User: The target is the uncharacterized Arabidopsis thaliana protein At1g05835, and the binder is an antibody Fv.

Target: AICEGKSSEPAVRQTQVKWREGKKFRVEVMNKCPMCPIINLRLKCQGFPQSLVDPTFLRVLSSSAGNCVVNDGLPLSPMQTLSFNYSNTHQFALRPLSWSFQCE

Starting binder: VH: EVQLVQSGAEVKKPGASVKVSCKASGYTFTTGVIHWVRQAPGQGLEWIGGIYPKDGITKYRRKFQGRVTMTADTSTSTVYMELSSLRSEDTAVYYCTRVDLSLHHLPFDYWGQGTLVTVSS VL: DVQVTQSPSSLSASVGDRVTITCRSSQSLQYRNGNKYLSWYLHKPGKAPQLLIYGASNRASGVPDRFSGSGSGTDFTLTISSLQPEDFATYYCLQYYGSRWTFGQGTKVEIK

Modelled complex:
């Protein structure tokens, strides 16, 4: 079936934005499937505090368990990137946890 | 500026195959998905399938599975649709059309001029 | 596959008439964030189809104000508020969620 391989795993990239008043990180979350929307996308987000981000981009379900919902679980279109920034002294690890492709 | 230019009309006998080309220009070929849609005489529009040229990933409508093959040549920015085991019901105008993956809210936005395929005994 | 069914299959109308075409989907095309995966196309013989409406209610670039779309869930409507001579054509709805997109069977709008 389409988008079932490891190469279709959603991508999470973080880059430090050039800003001199502390550190700011740009997070880009991408649906790598060119044909199907992705839904119910969750990230492993150990220790990430909700106060750093608008919950419509990333909602912290459990900081201790490291479970965050991207886009309230709503669809991202094929190859769509959702982007947001946060400011912190250190970068948090953010990695895909679970997702579903809507190929039907 | 975006253009999809298709190959010319074809006349085929039942049981044969046809391969229609669609050459894209005016955009970065690997940022879109090319789909094929046909219209038989007196009938509506019918989606056949699509191909993502960068990776060759394809999806076909179930009724065409096993008879249609889509391929892409990124060096020439061209997509091909081959339909085999032709029947008279396959007589139609075949269109290629694009989905721009950077424009997530739009369906098919640009269309080729159409290619008439006639299947007759 | 998601099925979409248009009504009516054809209609006759005069220039200036208000025309309404409906499209019903076998499953909801609306999501909680408000996105609606239903579009409308105009098609004339010998020409490529033309996008009129996307997202149920948004006019594509260059489409006249007399075309409007509405609807939610499984029921969607295309309205032409005052039919013009160039509007005699066949109209198709297209659902475009997922990877297998489907057209309605078409509605032919003919001059009376």
């Amino acid at each position: 079936a389409i988008c079932e391989g490891k190469s279709s795993e959603p991508a999470v990239r973080q880059t430090q934005v050039k800003w001199r008043e502390g550190k700011k990180f740009r997070v880009e979350v991408m649906n790598k499937c060119p044909m199907c929307p992705i839904i119910n996308l969750r990230l492993k987000c150990q220790g990430f505090p909700q106060s750093l981000v608008d919950p419509t981009f990333l909602r912290v379900l459990s900081s201790s368990a490291g479970n965050c919902v991207v886009n309230d679980g709503l669809p991202l279109s094929p190859m769509q990137t959702l982007s947001f920034n946060y400011s912190n002294t250190h970068q948090f690890a953010l990695r895909p946890l679970s997702w579903s492709f809507q190929c039907e | 500026e975006v253009q999809l230019v298709q190959s010319g009309a074809e006349v085929k006998k039942p049981g044969a195959s046809v391969k229609v080309s669609c050459k894209a220009s005016g955009y970065t070929f690997t940022t879109g998905v090319i789909h094929w849609v046909r219209q038989a005489p007196g009938q509506g529009l019918e989606w056949i399938g699509g191909i993502y040229p960068k990776d060759g990933i394809t999806k076909y409508r179930r009724k065409f599975q096993g008879r249609v093959t889509m391929t892409a040549d990124t060096s020439t920015s061209t997509v091909y649709m081959e339909l085999s085991s032709l029947r008279s019901e396959d007589t139609a105008v075949y269109y290629c059309t694009r989905v721009d993956l950077s424009l997530h809210h739009l369906p098919f936005d640009y269309w080729g001029q159409g290619t008439l395929v006639t299947v007759s005994s | 596959d998601v099925q979409v069914t248009q009504s009516p299959s054809s209609l006759s109308a005069s220039v200036g008439d208000r025309v309404t075409i409906t499209c019903r989907s076998s499953q909801s095309l609306q999501y909680r964030n408000g996105n609606k995966y239903l579009s409308w196309y105009l098609h004339k013989p010998g020409k490529a189809p033309q996008l009129l409406i996307y997202g149920a209610s948004n006019r594509a670039s260059g489409v006249p104000d007399r075309f409007s779309g509405s609807g939610s869930g499984t029921d969607f409507t295309l309205t032409i508020s005052s039919l013009q001579p160039e509007d005699f054509a066949t109209y198709y709805c297209l659902q475009y969620y997922g990877s297998r997109w489907t057209f309605g069977q078409g509605t032919k709008v003919e001059i009376k």

Where do they meet?

Reply: Mostly on target loops, around Pro34 and Met35, from Leu74 to Gln80, and at Ile2, Cys103 and Glu104 near the chain ends. Numbering is sequential along each chain, not by an antibody scheme. Nothing here is measured; all structures and binding effects are model predictions.

User: Are heavy I51F, Y52L and T58L with light G98V likely to harm binding?

Reply: Yes, they are predicted to be very harmful. Originally, heavy Tyr52 rests against target Pro34, while the other three positions only graze the target. The mutant cannot be placed reliably, so its contacts offer no explanation. The starting design remains the current lead.

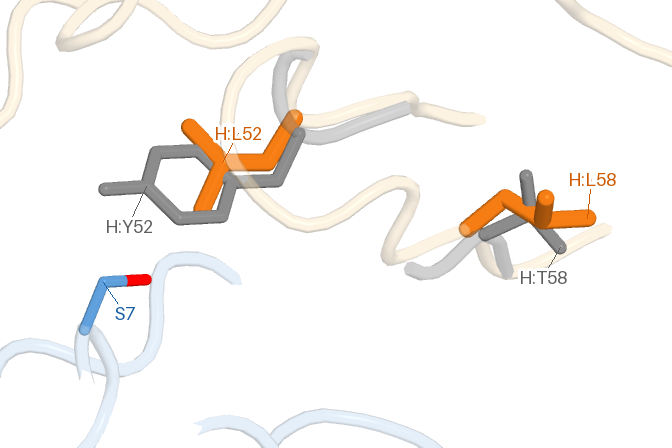
Heavy Y52L and T58L near target Ser7, with the old binder overlaid on the new pose, old side chains gray, new ones orange and target residues blue. Throughout, dashed lines are the polar contacts of just the one model drawn; the discussion ignores those that don't recur across predictions.

User: Is binding preserved, improved or reduced following heavy L101F and light L29F?

Reply: Greatly improved, in the prediction. Heavy Leu101 touches target Pro78 and Met79; phenylalanine keeps both and adds Pro34, plausibly because its broad ring bridges the two nonpolar loops. Light position 29 makes no lasting contact either way, though neither mutation is tested alone. Both carry forward into the current lead.

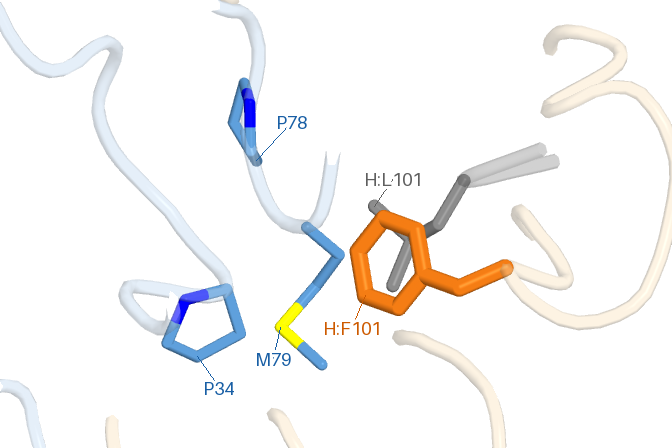
Heavy L101F with target Pro34, Pro78 and Met79.

User: Which way does affinity move with heavy T31E and light N58T and Y96F?

Reply: Upward, as modelled. Light Tyr96 has no stable contact, whereas Phe96 meets target Pro37 and Pro78; shedding the hydroxyl may suit those nonpolar rings. The other two positions stay off the target, but light Phe29 gains contacts too, so credit is uncertain. This mutant becomes the current lead.

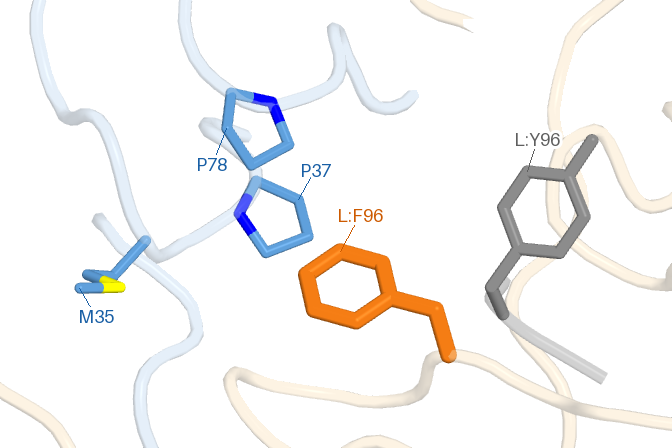
Light Y96F with target Met35, Pro37 and Pro78.

User: How would you categorise heavy G32S and P107A with light R100S and W101Y: affinity-enhancing, reducing or neutral?

Reply: Slightly enhancing, by prediction. Light Ser100 gives up arginine's hydrogen bond to the backbone of target Glu104, the other positions never settle against the target, and light Phe29 loses its new contacts. None of that explains the gain. All four mutations join the current lead.

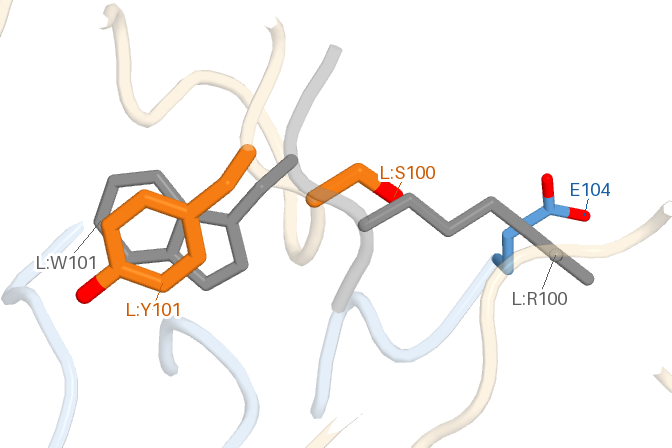
Light R100S and W101Y with target Glu104.

User: Is binding lower or higher after heavy F101L with light F29L, F96Y and S100R?

Reply: Predicted binding is much lower. These reversions take both heavy 101 and light 96 off target Pro78. Light Arg100 forms a salt bridge with target Glu104, which apparently cannot compensate. The current lead stays.

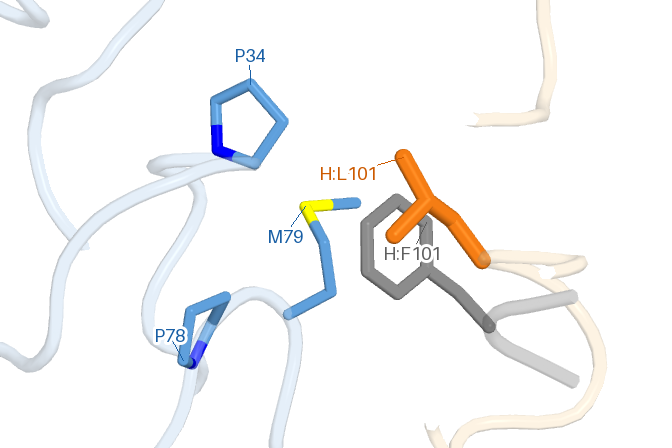
Heavy F101L with target Pro34, Pro78 and Met79.

User: Classify heavy K59N with light Y37H and F96M: enhancing, neutral or detrimental?

Reply: Neutral for computed affinity. Heavy Asn59 loses lysine's hydrogen bond to the target Cys103 backbone but still touches Ile2 and Met35. Light His37 keeps the hydrogen bond to target Ser77, and light Met96, also nonpolar, still covers target Pro78. The mutations are not kept.

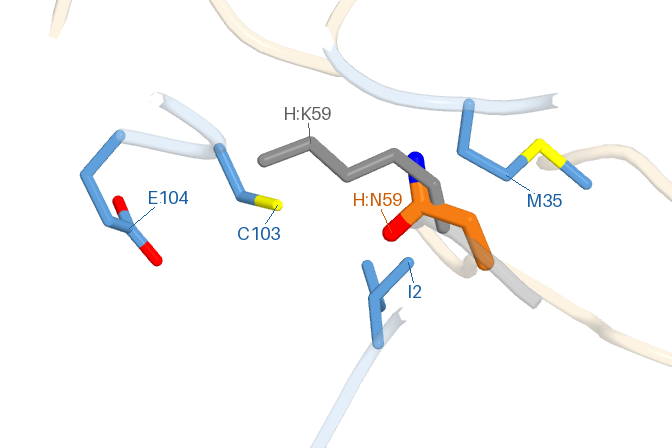
Heavy K59N with target Ile2, Met35, Cys103 and Glu104.

User: Are heavy Y52F and K59M with light Y31N likely to be harmful?

Reply: Yes, binding is expected to weaken. Light Tyr31 lies along target Pro75, Leu76 and Ser77, while the smaller asparagine meets Leu74 and Pro75. Heavy Phe52 keeps target Pro34, but heavy Met59 cannot donate the bond to target Cys103. The binder also shifts, and light Phe96 leaves target Pro78. The current lead stands.

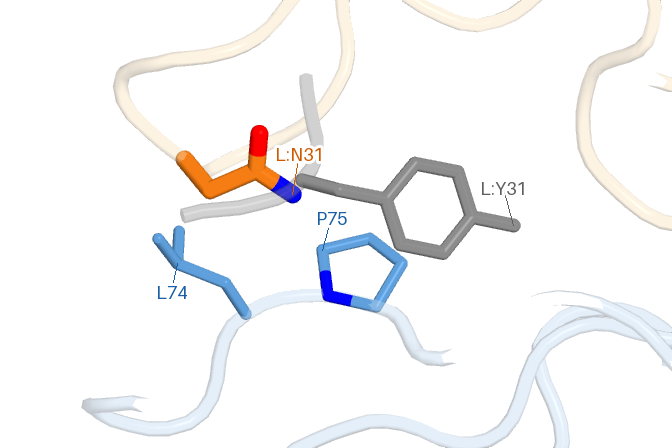
Light Y31N with target Leu74 and Pro75, the old binder overlaid on the new pose.

User: Do heavy F101L and light G98I preserve, improve or reduce binding?

Reply: They preserve it, the model predicts. Heavy Leu101 again loses target Pro78, but light Ile98 reaches target Gln102, Cys103 and Glu104, where glycine only brushes Pro37. That added surface may offset the loss. Neither mutation carries forward.

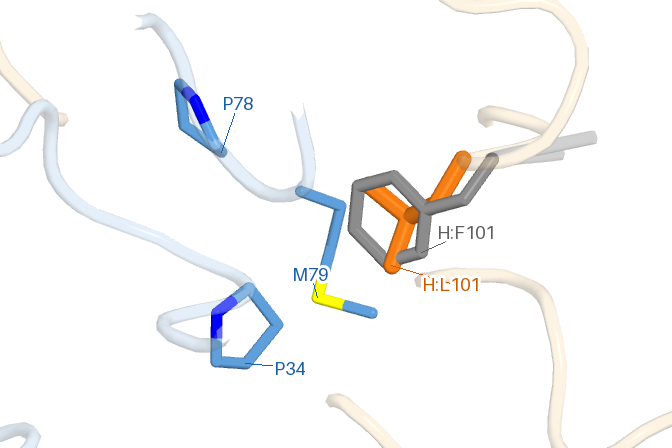
Heavy F101L with target Pro34, Pro78 and Met79.

User: Where does affinity go with heavy V33P, D55K and H104N?

Reply: Predicted affinity stays about put. Heavy Pro33 loosens valine's contact with target Met35, while heavy Lys55 hydrogen-bonds to target Ser7, which aspartate hardly reaches. Heavy 104 stays marginal. Gains and losses may cancel, and the current lead is unchanged.

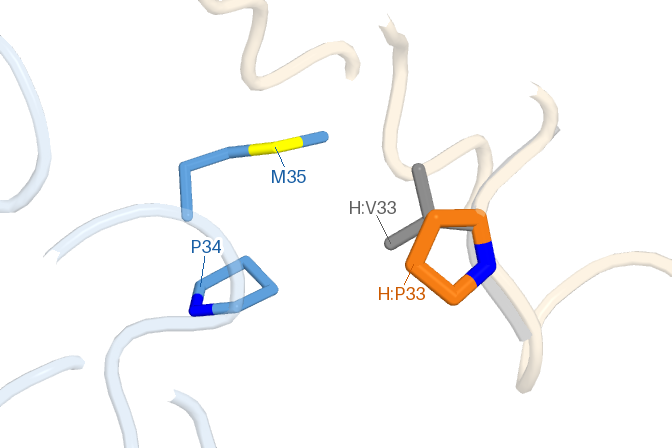
Heavy V33P with target Pro34 and Met35.

User: Are heavy I57V and T58W with light R32N and S99I affinity-enhancing, reducing or neutral?

Reply: Strongly reducing, as computed. Light Asn32 trades arginine's salt bridge to target Asp72, and its contacts with Thr56 and Leu74, for Pro75. Light Ile99 meets target Met35 but loses serine's hydrogen bond to the Cys103 backbone. The binder moves, and a new backbone bond between heavy Trp58 and target Ala1 seems poor compensation. The mutant is dropped.

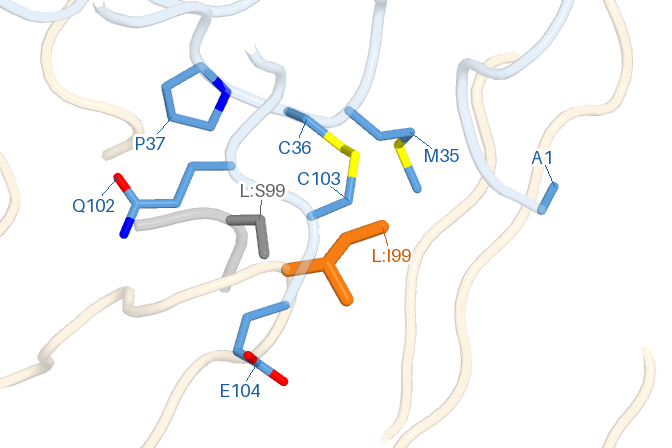
Light S99I with target Ala1, Met35, Cys36, Pro37 and Gln102 to Glu104.

User: Is binding lower or higher after heavy T58M with light Y31F and R32Q?

Reply: Lower, in the model. Light Phe31 retains tyrosine's contacts and adds target Pro37, and heavy 58 remains peripheral. Uncharged light Gln32 keeps only target Leu74, so the missing Asp72 salt bridge is a plausible cause. The current lead holds.

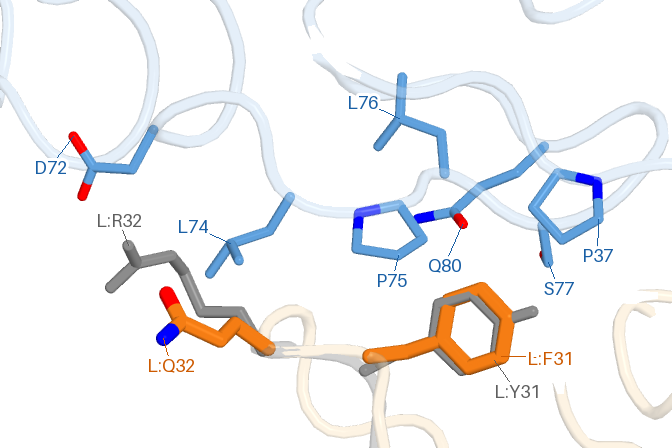
Light Y31F and R32Q with target Pro37, Asp72, Leu74 to Ser77 and Gln80.

User: Classify heavy V33I and T58W with light Y31K: enhancing, neutral or detrimental?

Reply: Detrimental to predicted affinity. Heavy Ile33 still meets target Met35, and heavy Trp58 only skims the surface. Light Lys31 loses all of tyrosine's contacts as the binder repositions, suggesting that a flexible, charged chain replaces a flat ring poorly here. Nothing carries forward.

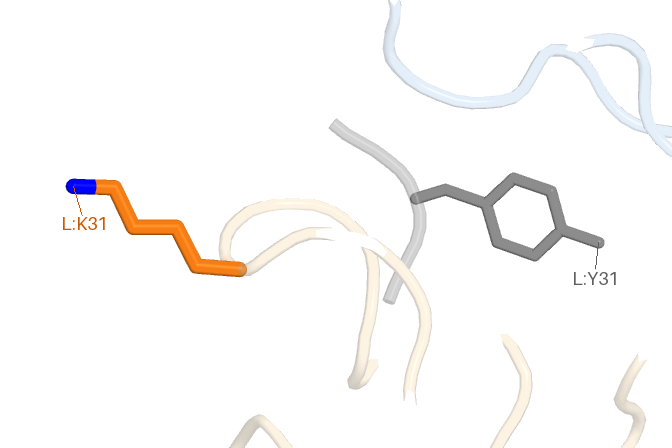
Light Y31K, the old binder overlaid on the new pose, with no target residue near enough to draw.

User: Is harm likely from heavy Y52M with light Y31S and N35Q?

Reply: Yes, severe harm to binding is predicted. The mutations remove the rings lying against target Pro34 and Pro75 to Ser77, while light Asn35 only grazes target Gln80. Losing both rings may matter, but the mutant has no dependable structure to show it. The current lead remains.

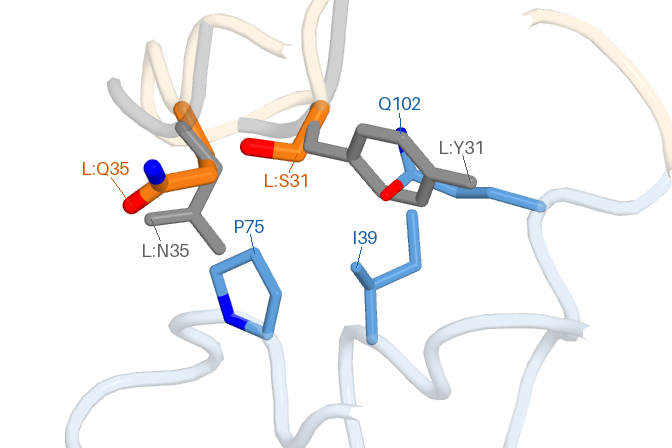
Light Y31S and N35Q with target Ile39, Pro75 and Gln102, the old binder overlaid on the new pose.

User: Is binding preserved, improved or reduced following heavy Y52I and F101V with light N33G?

Reply: Sharply reduced, by prediction. Heavy Ile52 keeps target Pro34 and adds Met35, which heavy Val33 loses. The short heavy Val101 misses target Pro78, and light 33 has no firm contact either way. Branched side chains may fit these prolines less well than rings do. The mutant is set aside.

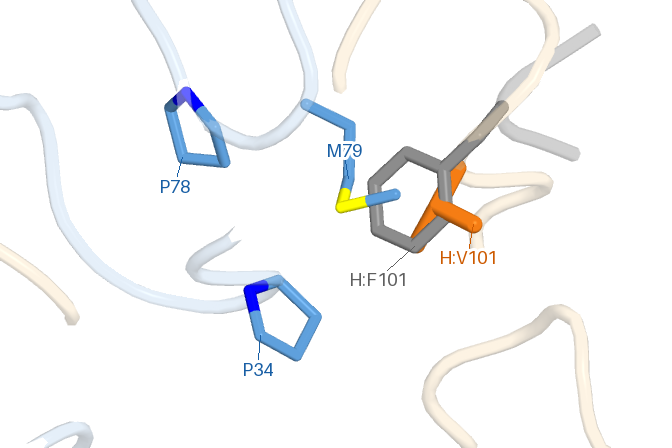
Heavy F101V with target Pro34, Pro78 and Met79.

User: Which direction does affinity take with heavy T58V and L106F plus light Y37Q and S99Q?

Reply: Steeply downward, as modelled. Light Gln99 bonds to the backbone of target Glu104 instead of Cys103 and leaves Cys36. Heavy 106 now presses against target Ser77 and Pro78 while heavy Phe101 loses Pro78, possibly through crowding. Light Gln37 keeps the bond to target Ser77, and heavy 58 stays peripheral. The current lead is retained.

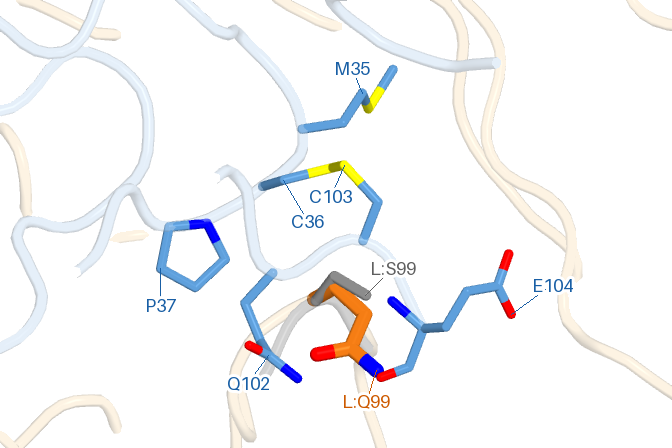
Light S99Q with target Met35 to Pro37 and Gln102 to Glu104.

User: Which design is best overall?

Reply: The one carrying heavy T31E, G32S, L101F and P107A with light L29F, N58T, Y96F, R100S and W101Y. It is predicted to bind far better than the start, with a confidently modelled interface.

Final binder: VH: EVQLVQSGAEVKKPGASVKVSCKASGYTFTESVIHWVRQAPGQGLEWIGGIYPKDGITKYRRKFQGRVTMTADTSTSTVYMELSSLRSEDTAVYYCTRVDFSLHHLAFDYWGQGTLVTVSS VL: DVQVTQSPSSLSASVGDRVTITCRSSQSFQYRNGNKYLSWYLHKPGKAPQLLIYGASTRASGVPDRFSGSGSGTDFTLTISSLQPEDFATYYCLQFYGSSYTFGQGTKVEIK

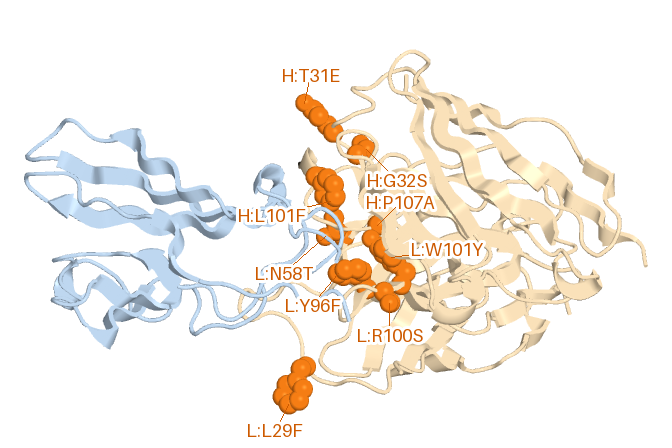
The whole final complex, target pale blue and binder pale orange, with side chains that differ from the start as orange spheres.

User: What does this target want from a binder?

Reply: The predictions favor rings against its prolines: heavy Phe101 spanning target Pro34, Pro78 and Met79, heavy Tyr52 on target Pro34, and light Tyr31 along target Pro75 to Ser77. Light 96 suits a nonpolar side chain against target Pro78, with methionine apparently tolerated in place of phenylalanine.

They also favor positively charged light Arg32 beside target Asp72, and small, polar light Ser99 at the target Cys103 backbone. Light Tyr37 bonds to target Ser77, heavy Val33 and Lys59 cover target Met35, and heavy Arg62 pairs with target Glu104.

They disfavor replacing heavy Tyr52 or light Tyr31, Arg32 or Ser99, and uncovering target Pro78 without adding contact elsewhere. Every mutant altering heavy Thr58 also fares worse, though its contacts do not say why. Because the mutations always come in groups, each of these preferences is an inference.